Interviewer: The target is a type II toxin-antitoxin system prevent-host-death family antitoxin from an unclassified Pseudarthrobacter.

Target sequence: MAAFELIMTITAENKAAMDHQIAEAERIAIARAVVDGTKGIMVTRHKPNLCTVVLSDEVPYGLTRERLLM

Starting nanobody, numbered sequentially along the chain: QVQLVESGGGLVQAGGSLRLSCAASRRTSRFYAMAWFRQAPGKEREFVAKIITIVNLTTYGDSVKGRFTISRDNAEYLVYLQMDSLKPEDTAVYYCAATSRTEFGDDPDDYDYWGQGTQVTVSS

In silico complex, binder last:
């Protein structure tokens, strides 16, 4: 069974706010990924104003992957 | 162990409505996404609808858009498919599916857990 851990859901009104919040969420996710040791980071843009940052065992530890679903 | 069990299938006349339920043996928020697929005789399994659990974002196949609605219950053990304005072409076995994969789409191969299916028959 694949495994994931939600770090942050981001809802932002504009591009600059979204980018800032993604950068902050990535810093938090890196700290959690180091403790976990088995997962990388997946950043998913679900809509222009909705993004999630998760740890995922589908992403190699030490890497960040991005998906655009919009 | 993960179990998904569909219910609510049956025979209905064209233009009618039916609600399918999928009971999950664990909280649906433990899956990244849940979906409904359907398979008519002699056809490949077709994507119907999905819900990305962590954001409650819903997506529909083109043939059912506007007629079908996927939702989750507040207790997080049920996923529903409300089917309105049913057509004979909607006749199929409907399957509930789930995945914990974050890299997934509308392909049946992206889903790790499956129910046994429930028959929906729409007569003209």
């Amino acid at each position: 069974m694949a495994a994931f851990e939600l770090i942050m859901t981001i809802t932002a009104e504009n591009k600059a706010a979204m980018d800032h919040q993604i950068a902050e969420a990535e810093r938090i996710a890196i700290a959690r990924a180091v403790v976990d040791g088995t997962k990388g980071i997946m950043v998913t843009r679900h809509k222009p104003n909705l993004c999630t940052v998760v740890l995922s065992d589908e992403v190699p530890y030490g890497l960040t992957r991005e998906r655009l679903l919009m | 162990q993960v179990q998904l069990v569909e219910s609510g299938g049956g025979l209905v006349q064209a233009g009618g409505s039916l609600r399918l339920s999928c009971a999950a043996s664990r909280r649906t928020s433990r899956f990244y996404a849940m979906a409904w697929f359907r398979q008519a005789p002699g056809k490949e399994r077709e994507f119907v609808a999905k819900i990305i659990t962590i954001v409650n974002l819903t997506t529909y196949g083109d043939s059912v858009k506007g007629r079908f609605t996927i939702s989750r219950d507040n207790a997080e053990y049920l996923v529903y498919l409300q089917m309105d304005s049913l057509k004979p072409e909607d006749t199929a076995v409907y399957y509930c599916a789930a995945t914990s994969r974050t890299e997934f789409g509308d392909d049946p191969d992206d889903y790790d857990y499956w129910g046994q299916g429930t028959q929906v028959t729409v007569s003209s």

Designer: Every structure and binding verdict here is a computed prediction, not a measurement.

Interviewer: In CDR1, the binder's R30 only grazes target F4. Does the R30→D variant hold on more tightly?

Designer: Seemingly not; its predicted grip stays similar. Aspartate also just brushes F4, so the charge reversal probably happens too far out to matter. The parent sequence stays.

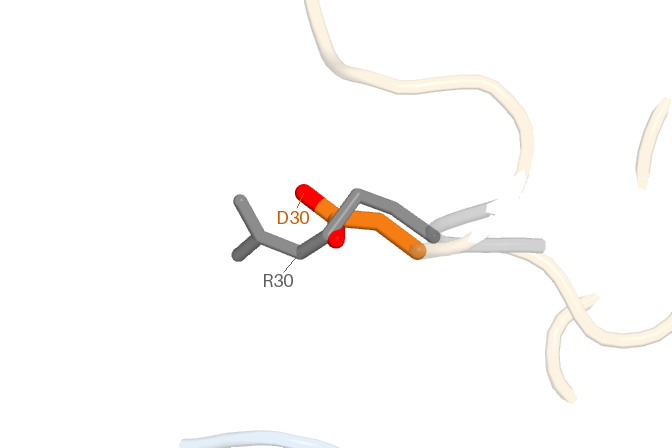
R30→D, with no target residue near enough to draw; close-ups show old side chains gray, new ones orange and target residues blue. Here and below, any dashes link polar atoms that lie close in one sampled model; the discussion ignores those that don't recur across predictions.

Interviewer: In CDR3, T102 lies against target F4 and S56, hydrogen-bonds to S56 and E58, and makes backbone hydrogen bonds with E58 and R67. How does T102→E change binding?

Designer: It erodes predicted binding and is dropped. The variant has no reliable placement, but a carboxylate would plausibly be crowded here and repelled by E58.

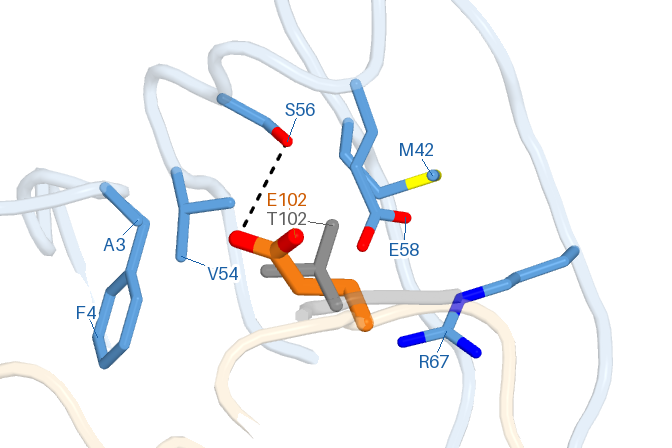
T102→E with target F4, S56, E58 and R67.

Interviewer: Take R26→K/I54→Y. R26 in CDR1 skims target M1, while I54 in CDR2 nestles against target F4, L6 and T52. True or false: this variant and the parent sequence bind about equally?

Designer: False; the variant is predicted to bind worse, with an uncertain pose. Tyrosine may be too bulky for isoleucine's largely hydrophobic niche, though the two edits can't be separated.

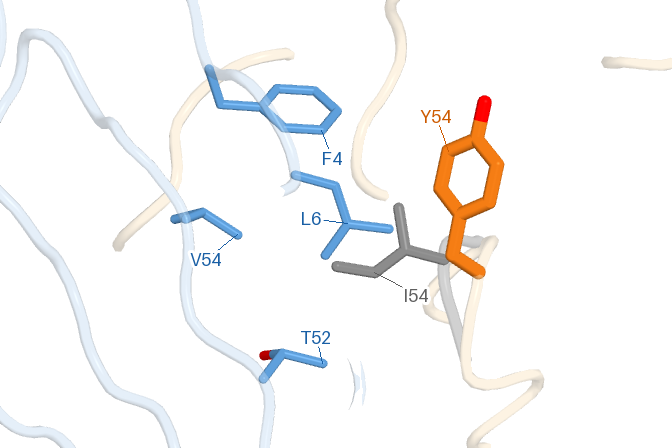
I54→Y, overlaid on the earlier pose, with target F4, L6 and T52.

Interviewer: F104 in CDR3 has a backbone hydrogen bond with target R67. Is binding up, down or flat after F104→E?

Designer: Flat, in the model. Glutamate forms a salt bridge with R67, and binder Y32 gains a hydrogen bond to it, while binder E103 loses some contact with target R65. Gains and losses may cancel, and the edit isn't kept.

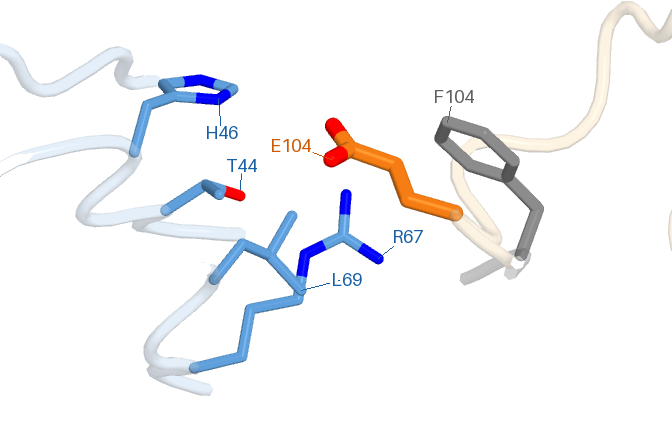
F104→E with target T44, H46 and R67.

Interviewer: V55 in CDR2 rests against target L50. If V55→Y were the only difference, would binding remain the same?

Designer: No, it is expected to decrease, so valine stays. No trustworthy pose emerges; perhaps the large ring cannot fit where a compact side chain meets the target's strand.

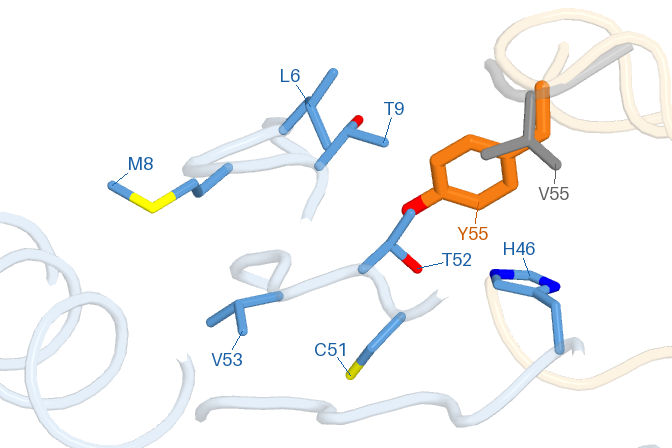
V55→Y, overlaid on the earlier pose, with target L6, H46 and T52.

Interviewer: Y32 in CDR1 leans on target F4. Does the Y32→T variant hold on more tightly?

Designer: Seemingly not; its modelled grip loosens and its position is unclear. Threonine is probably too short to replace a contact between two aromatic side chains. Tyrosine stays.

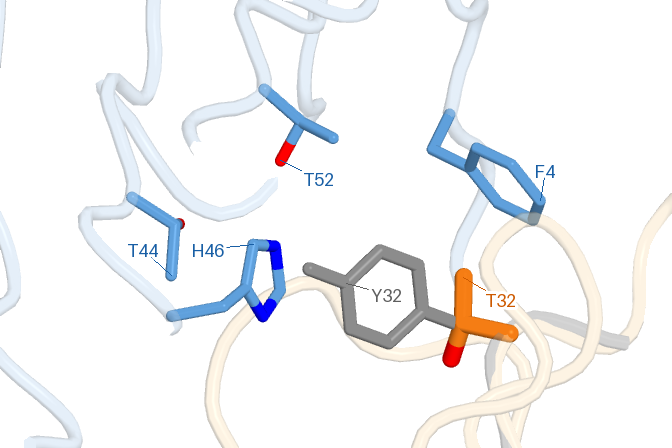
Y32→T, overlaid on the earlier pose, with target F4, T44 and H46.

Interviewer: R26 hardly reaches target M1, and R101 in CDR3 lies against target E58. What does R26→L/R101→N do?

Designer: It leaves predicted binding as is, and isn't adopted. Leucine contacts M1 more fully, and asparagine still meets E58. Binder Y32 gains its hydrogen bond to target R67, while binder E103 loses contact with target R65 and binder F104 loses its backbone bond. Neither arginine appears essential.

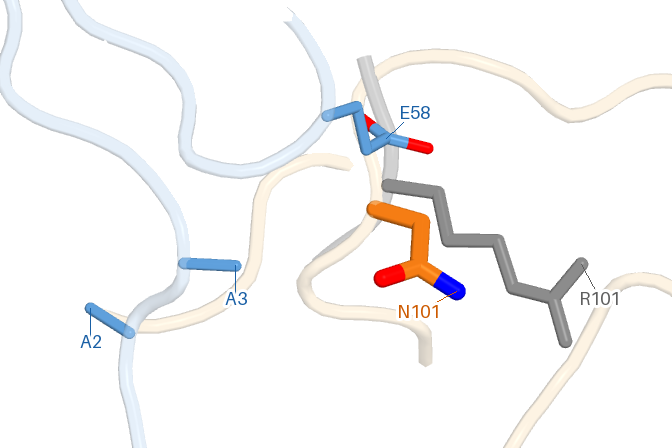
R101→N with target A2, A3 and E58.

Interviewer: Now Y32→I/E103→R. Y32 contacts target F4. E103 in CDR3 touches target M42, E58, R65 and R67, with a salt bridge to R65 and a backbone hydrogen bond to the like-charged E58. Is it true that this variant binds about as well as the parent sequence?

Designer: False; it is computed to bind worse, without a dependable pose. Losing the ring at 32 would fit the threonine result, but the salt bridge goes too, so either edit could be responsible.

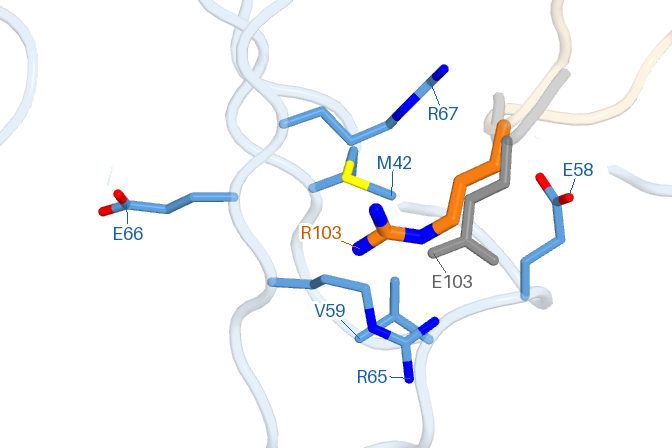
E103→R, overlaid on the earlier pose, with target M42, E58, R65 and R67.

Interviewer: And E103→L alone, replacing that same partner of target R65: up, down or flat?

Designer: Down, by prediction, so the parent sequence stands. The placement is unresolved. Leucine removes the repulsion from target E58, but apparently offers too little in exchange for glutamate's polar contacts.

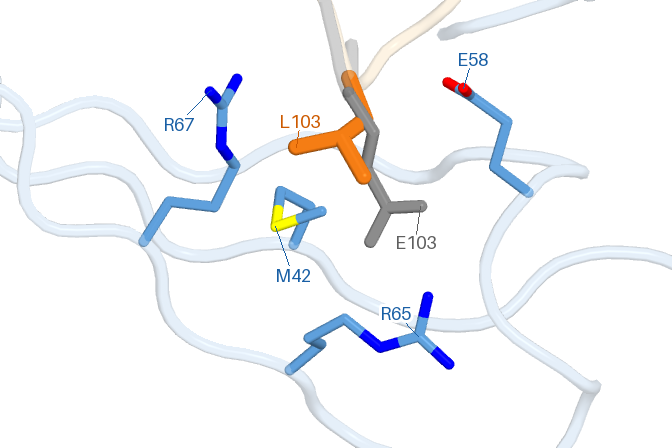
E103→L, overlaid on the earlier pose, with target M42, E58, R65 and R67.

Interviewer: Consider T102→I/E103→R. Threonine touches target F4 and hydrogen-bonds to S56 and E58, while glutamate pairs with target R65. With only these differences, would binding remain the same?

Designer: No, it is predicted to increase greatly, and this becomes the parent sequence. I102 settles against target M42, V54, S56 and E58, keeping the backbone bonds with E58 and R67. R103 retains the backbone bond with E58 and also hydrogen-bonds to that residue's main chain. Binder Y32 bonds to target R67 and binder L57 reaches target L50, though binder F104 loses its backbone bond.

Isoleucine probably suits the nonpolar M42 and V54, while arginine removes a negative charge beside E58. Neither edit can take the credit alone.

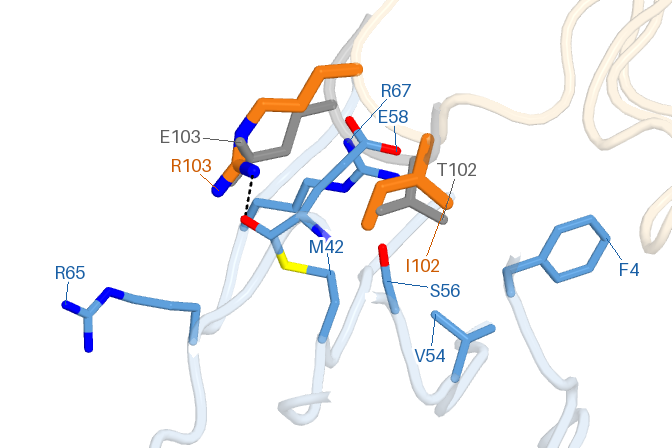
T102→I/E103→R with target M42, V54, S56, E58 and R67.

Interviewer: Y32 now engages both target F4 and R67, and S100 in CDR3 lightly brushes target A2, F4 and E58. Does Y32→E/S100→N hold on more tightly?

Designer: Seemingly not; its predicted grip loosens sharply, and it is discarded. The pose is uncertain. Asparagine may contribute, but every variant lacking the ring at 32 has fared worse.

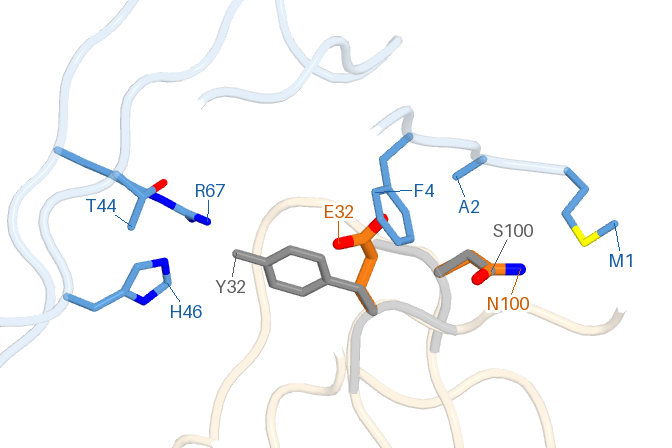
Y32→E/S100→N, overlaid on the earlier pose, with target A2, F4 and R67.

Interviewer: F31 in CDR1 grazes target F4, and R103 hydrogen-bonds to target E58. How does F31→Y/R103→I change binding?

Designer: It erodes modelled binding severely, leaving no credible pose, and is rejected. Isoleucine cannot make a side-chain hydrogen bond, and its failure would echo leucine's at 103, but the added hydroxyl at 31 could also matter.

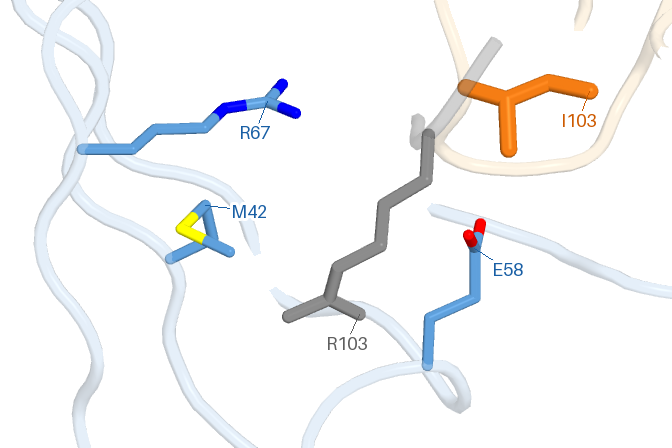
R103→I, overlaid on the earlier pose, with target M42, E58 and R67.

Interviewer: In CDR2, L57 covers target H46, K47 and L50, while I102 sits against target M42, V54, S56 and E58. True or false: L57→G/I102→V binds about as well as the parent sequence?

Designer: False; it is predicted to bind far worse and can't be placed reliably. Both edits remove nonpolar surface, and glycine also makes a loop more flexible. Their shares of the loss are unknown, and neither is kept.

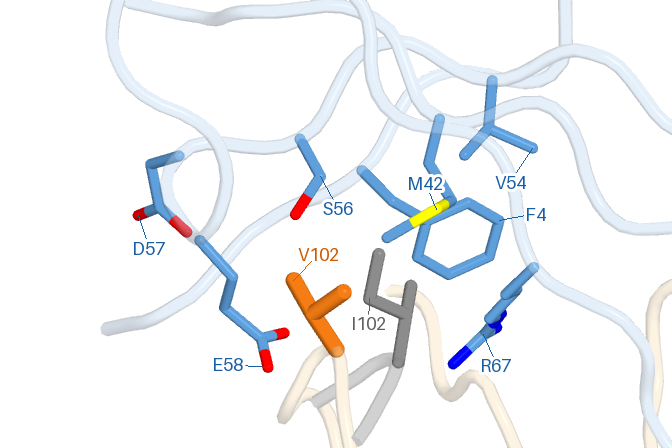
I102→V, overlaid on the earlier pose, with target M42, V54, S56 and E58.

Interviewer: What about L57→I, at that same contact with target H46, K47 and L50: up, down or flat?

Designer: Up, in the prediction, giving a new parent sequence. Isoleucine keeps H46 and K47 but loses L50, so the contacts don't explain the gain. Branching nearer the backbone might suit the loop's shape.

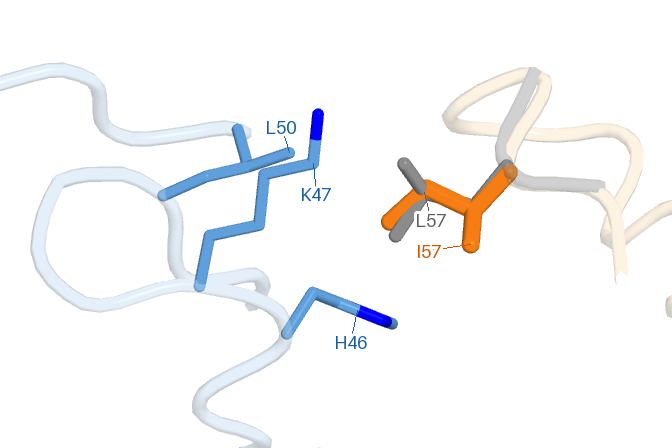
L57→I with target H46, K47 and L50.

Interviewer: I57 now lies along target H46 and K47. If I57→S were the only difference, would binding remain the same?

Designer: No, it is expected to fall steeply, so isoleucine stays. The pose is doubtful, but small, polar serine probably cannot cover the histidine ring and the lysine's hydrocarbon stem.

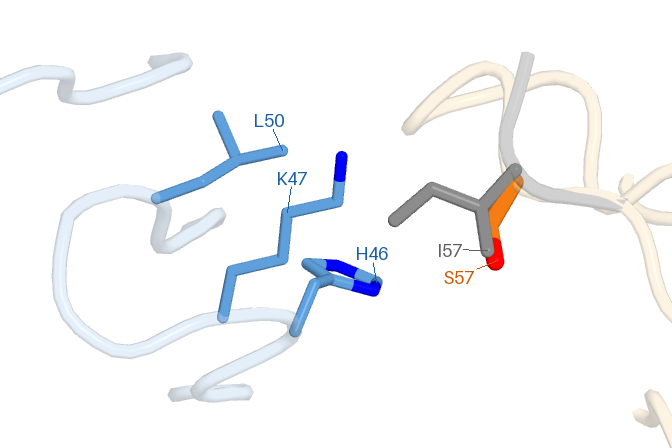
I57→S, overlaid on the earlier pose, with target H46, K47 and L50.

Interviewer: R103 meets target E58 through hydrogen bonds. Does the R103→Y variant hold on more tightly?

Designer: Seemingly yes, by prediction, and it becomes the parent sequence. Tyrosine lies against target M42 and E58 and preserves the backbone bond with E58, although binder I102 loses touch with target V54. The broad ring may cover this partly polar surface in a way leucine and isoleucine cannot, though those appeared in different sequence contexts. A positive charge seems unnecessary.

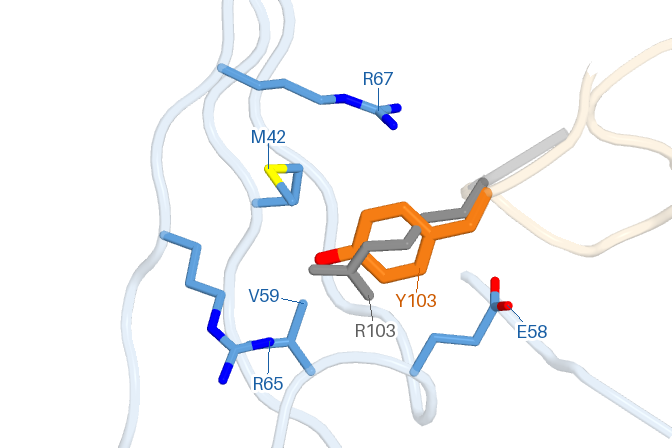
R103→Y with target M42, E58, R65 and R67.

Interviewer: V55 now contacts target H46 and L50, and Y113 in CDR3 just skims target M1. What does V55→Q/Y113→V do?

Designer: It erodes predicted binding heavily and is set aside. With no dependable pose and two edits, the cause is uncertain. I suspect glutamine, since tyrosine, also larger and more polar than valine, fared poorly at 55.

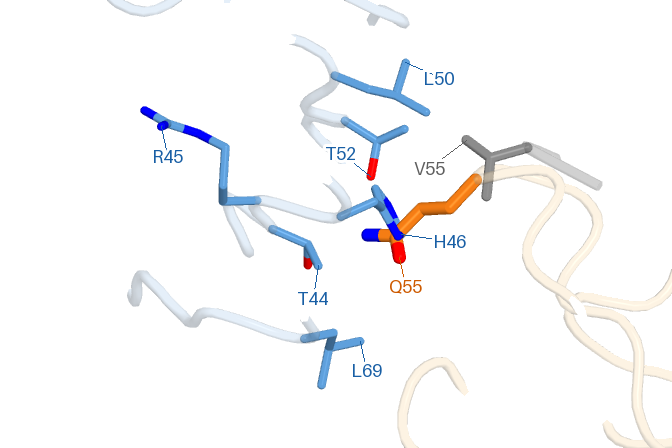
V55→Q, overlaid on the earlier pose, with target T44, H46 and L50.

Interviewer: Which design comes out best overall?

Designer: The one carrying L57→I/T102→I/E103→Y. It is predicted to bind far better than the start, with a confidently modelled interface.

Its sequence: QVQLVESGGGLVQAGGSLRLSCAASRRTSRFYAMAWFRQAPGKEREFVAKIITIVNITTYGDSVKGRFTISRDNAEYLVYLQMDSLKPEDTAVYYCAATSRIYFGDDPDDYDYWGQGTQVTVSS

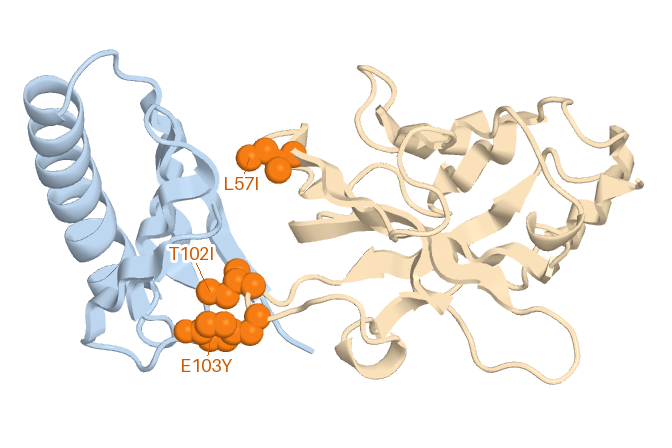
The final complex, target pale blue and binder pale orange, with side chains that differ from the start as orange spheres.

Interviewer: What does this target want from a binder?

Designer: The predictions favor close, largely nonpolar contact with its strands, supported by backbone hydrogen bonds. In CDR3, they favor isoleucine at 102, against target M42, S56 and E58, and tyrosine at 103, against M42 and E58, with backbone bonds to E58 and R67 intact. In CDR1, they favor Y32, which meets target F4 and hydrogen-bonds to R67.

In CDR2, branched hydrophobic side chains carry the interface: I54 against target F4, L6 and T52, V55 against H46 and L50, and I57 against H46 and K47. Binder I52 also touches H46, but was never varied.

The predictions argue against glutamate at 102, leucine at 103, losing the ring at 32, enlarging 55 or shrinking 57. Enlarging 54 and placing isoleucine at 103 also look unfavorable, though only paired edits say so. Changing charge at binder positions 26, 30, 101 and 104 makes little predicted difference in the variants that leave the main contact residues alone, even when it adds a salt bridge.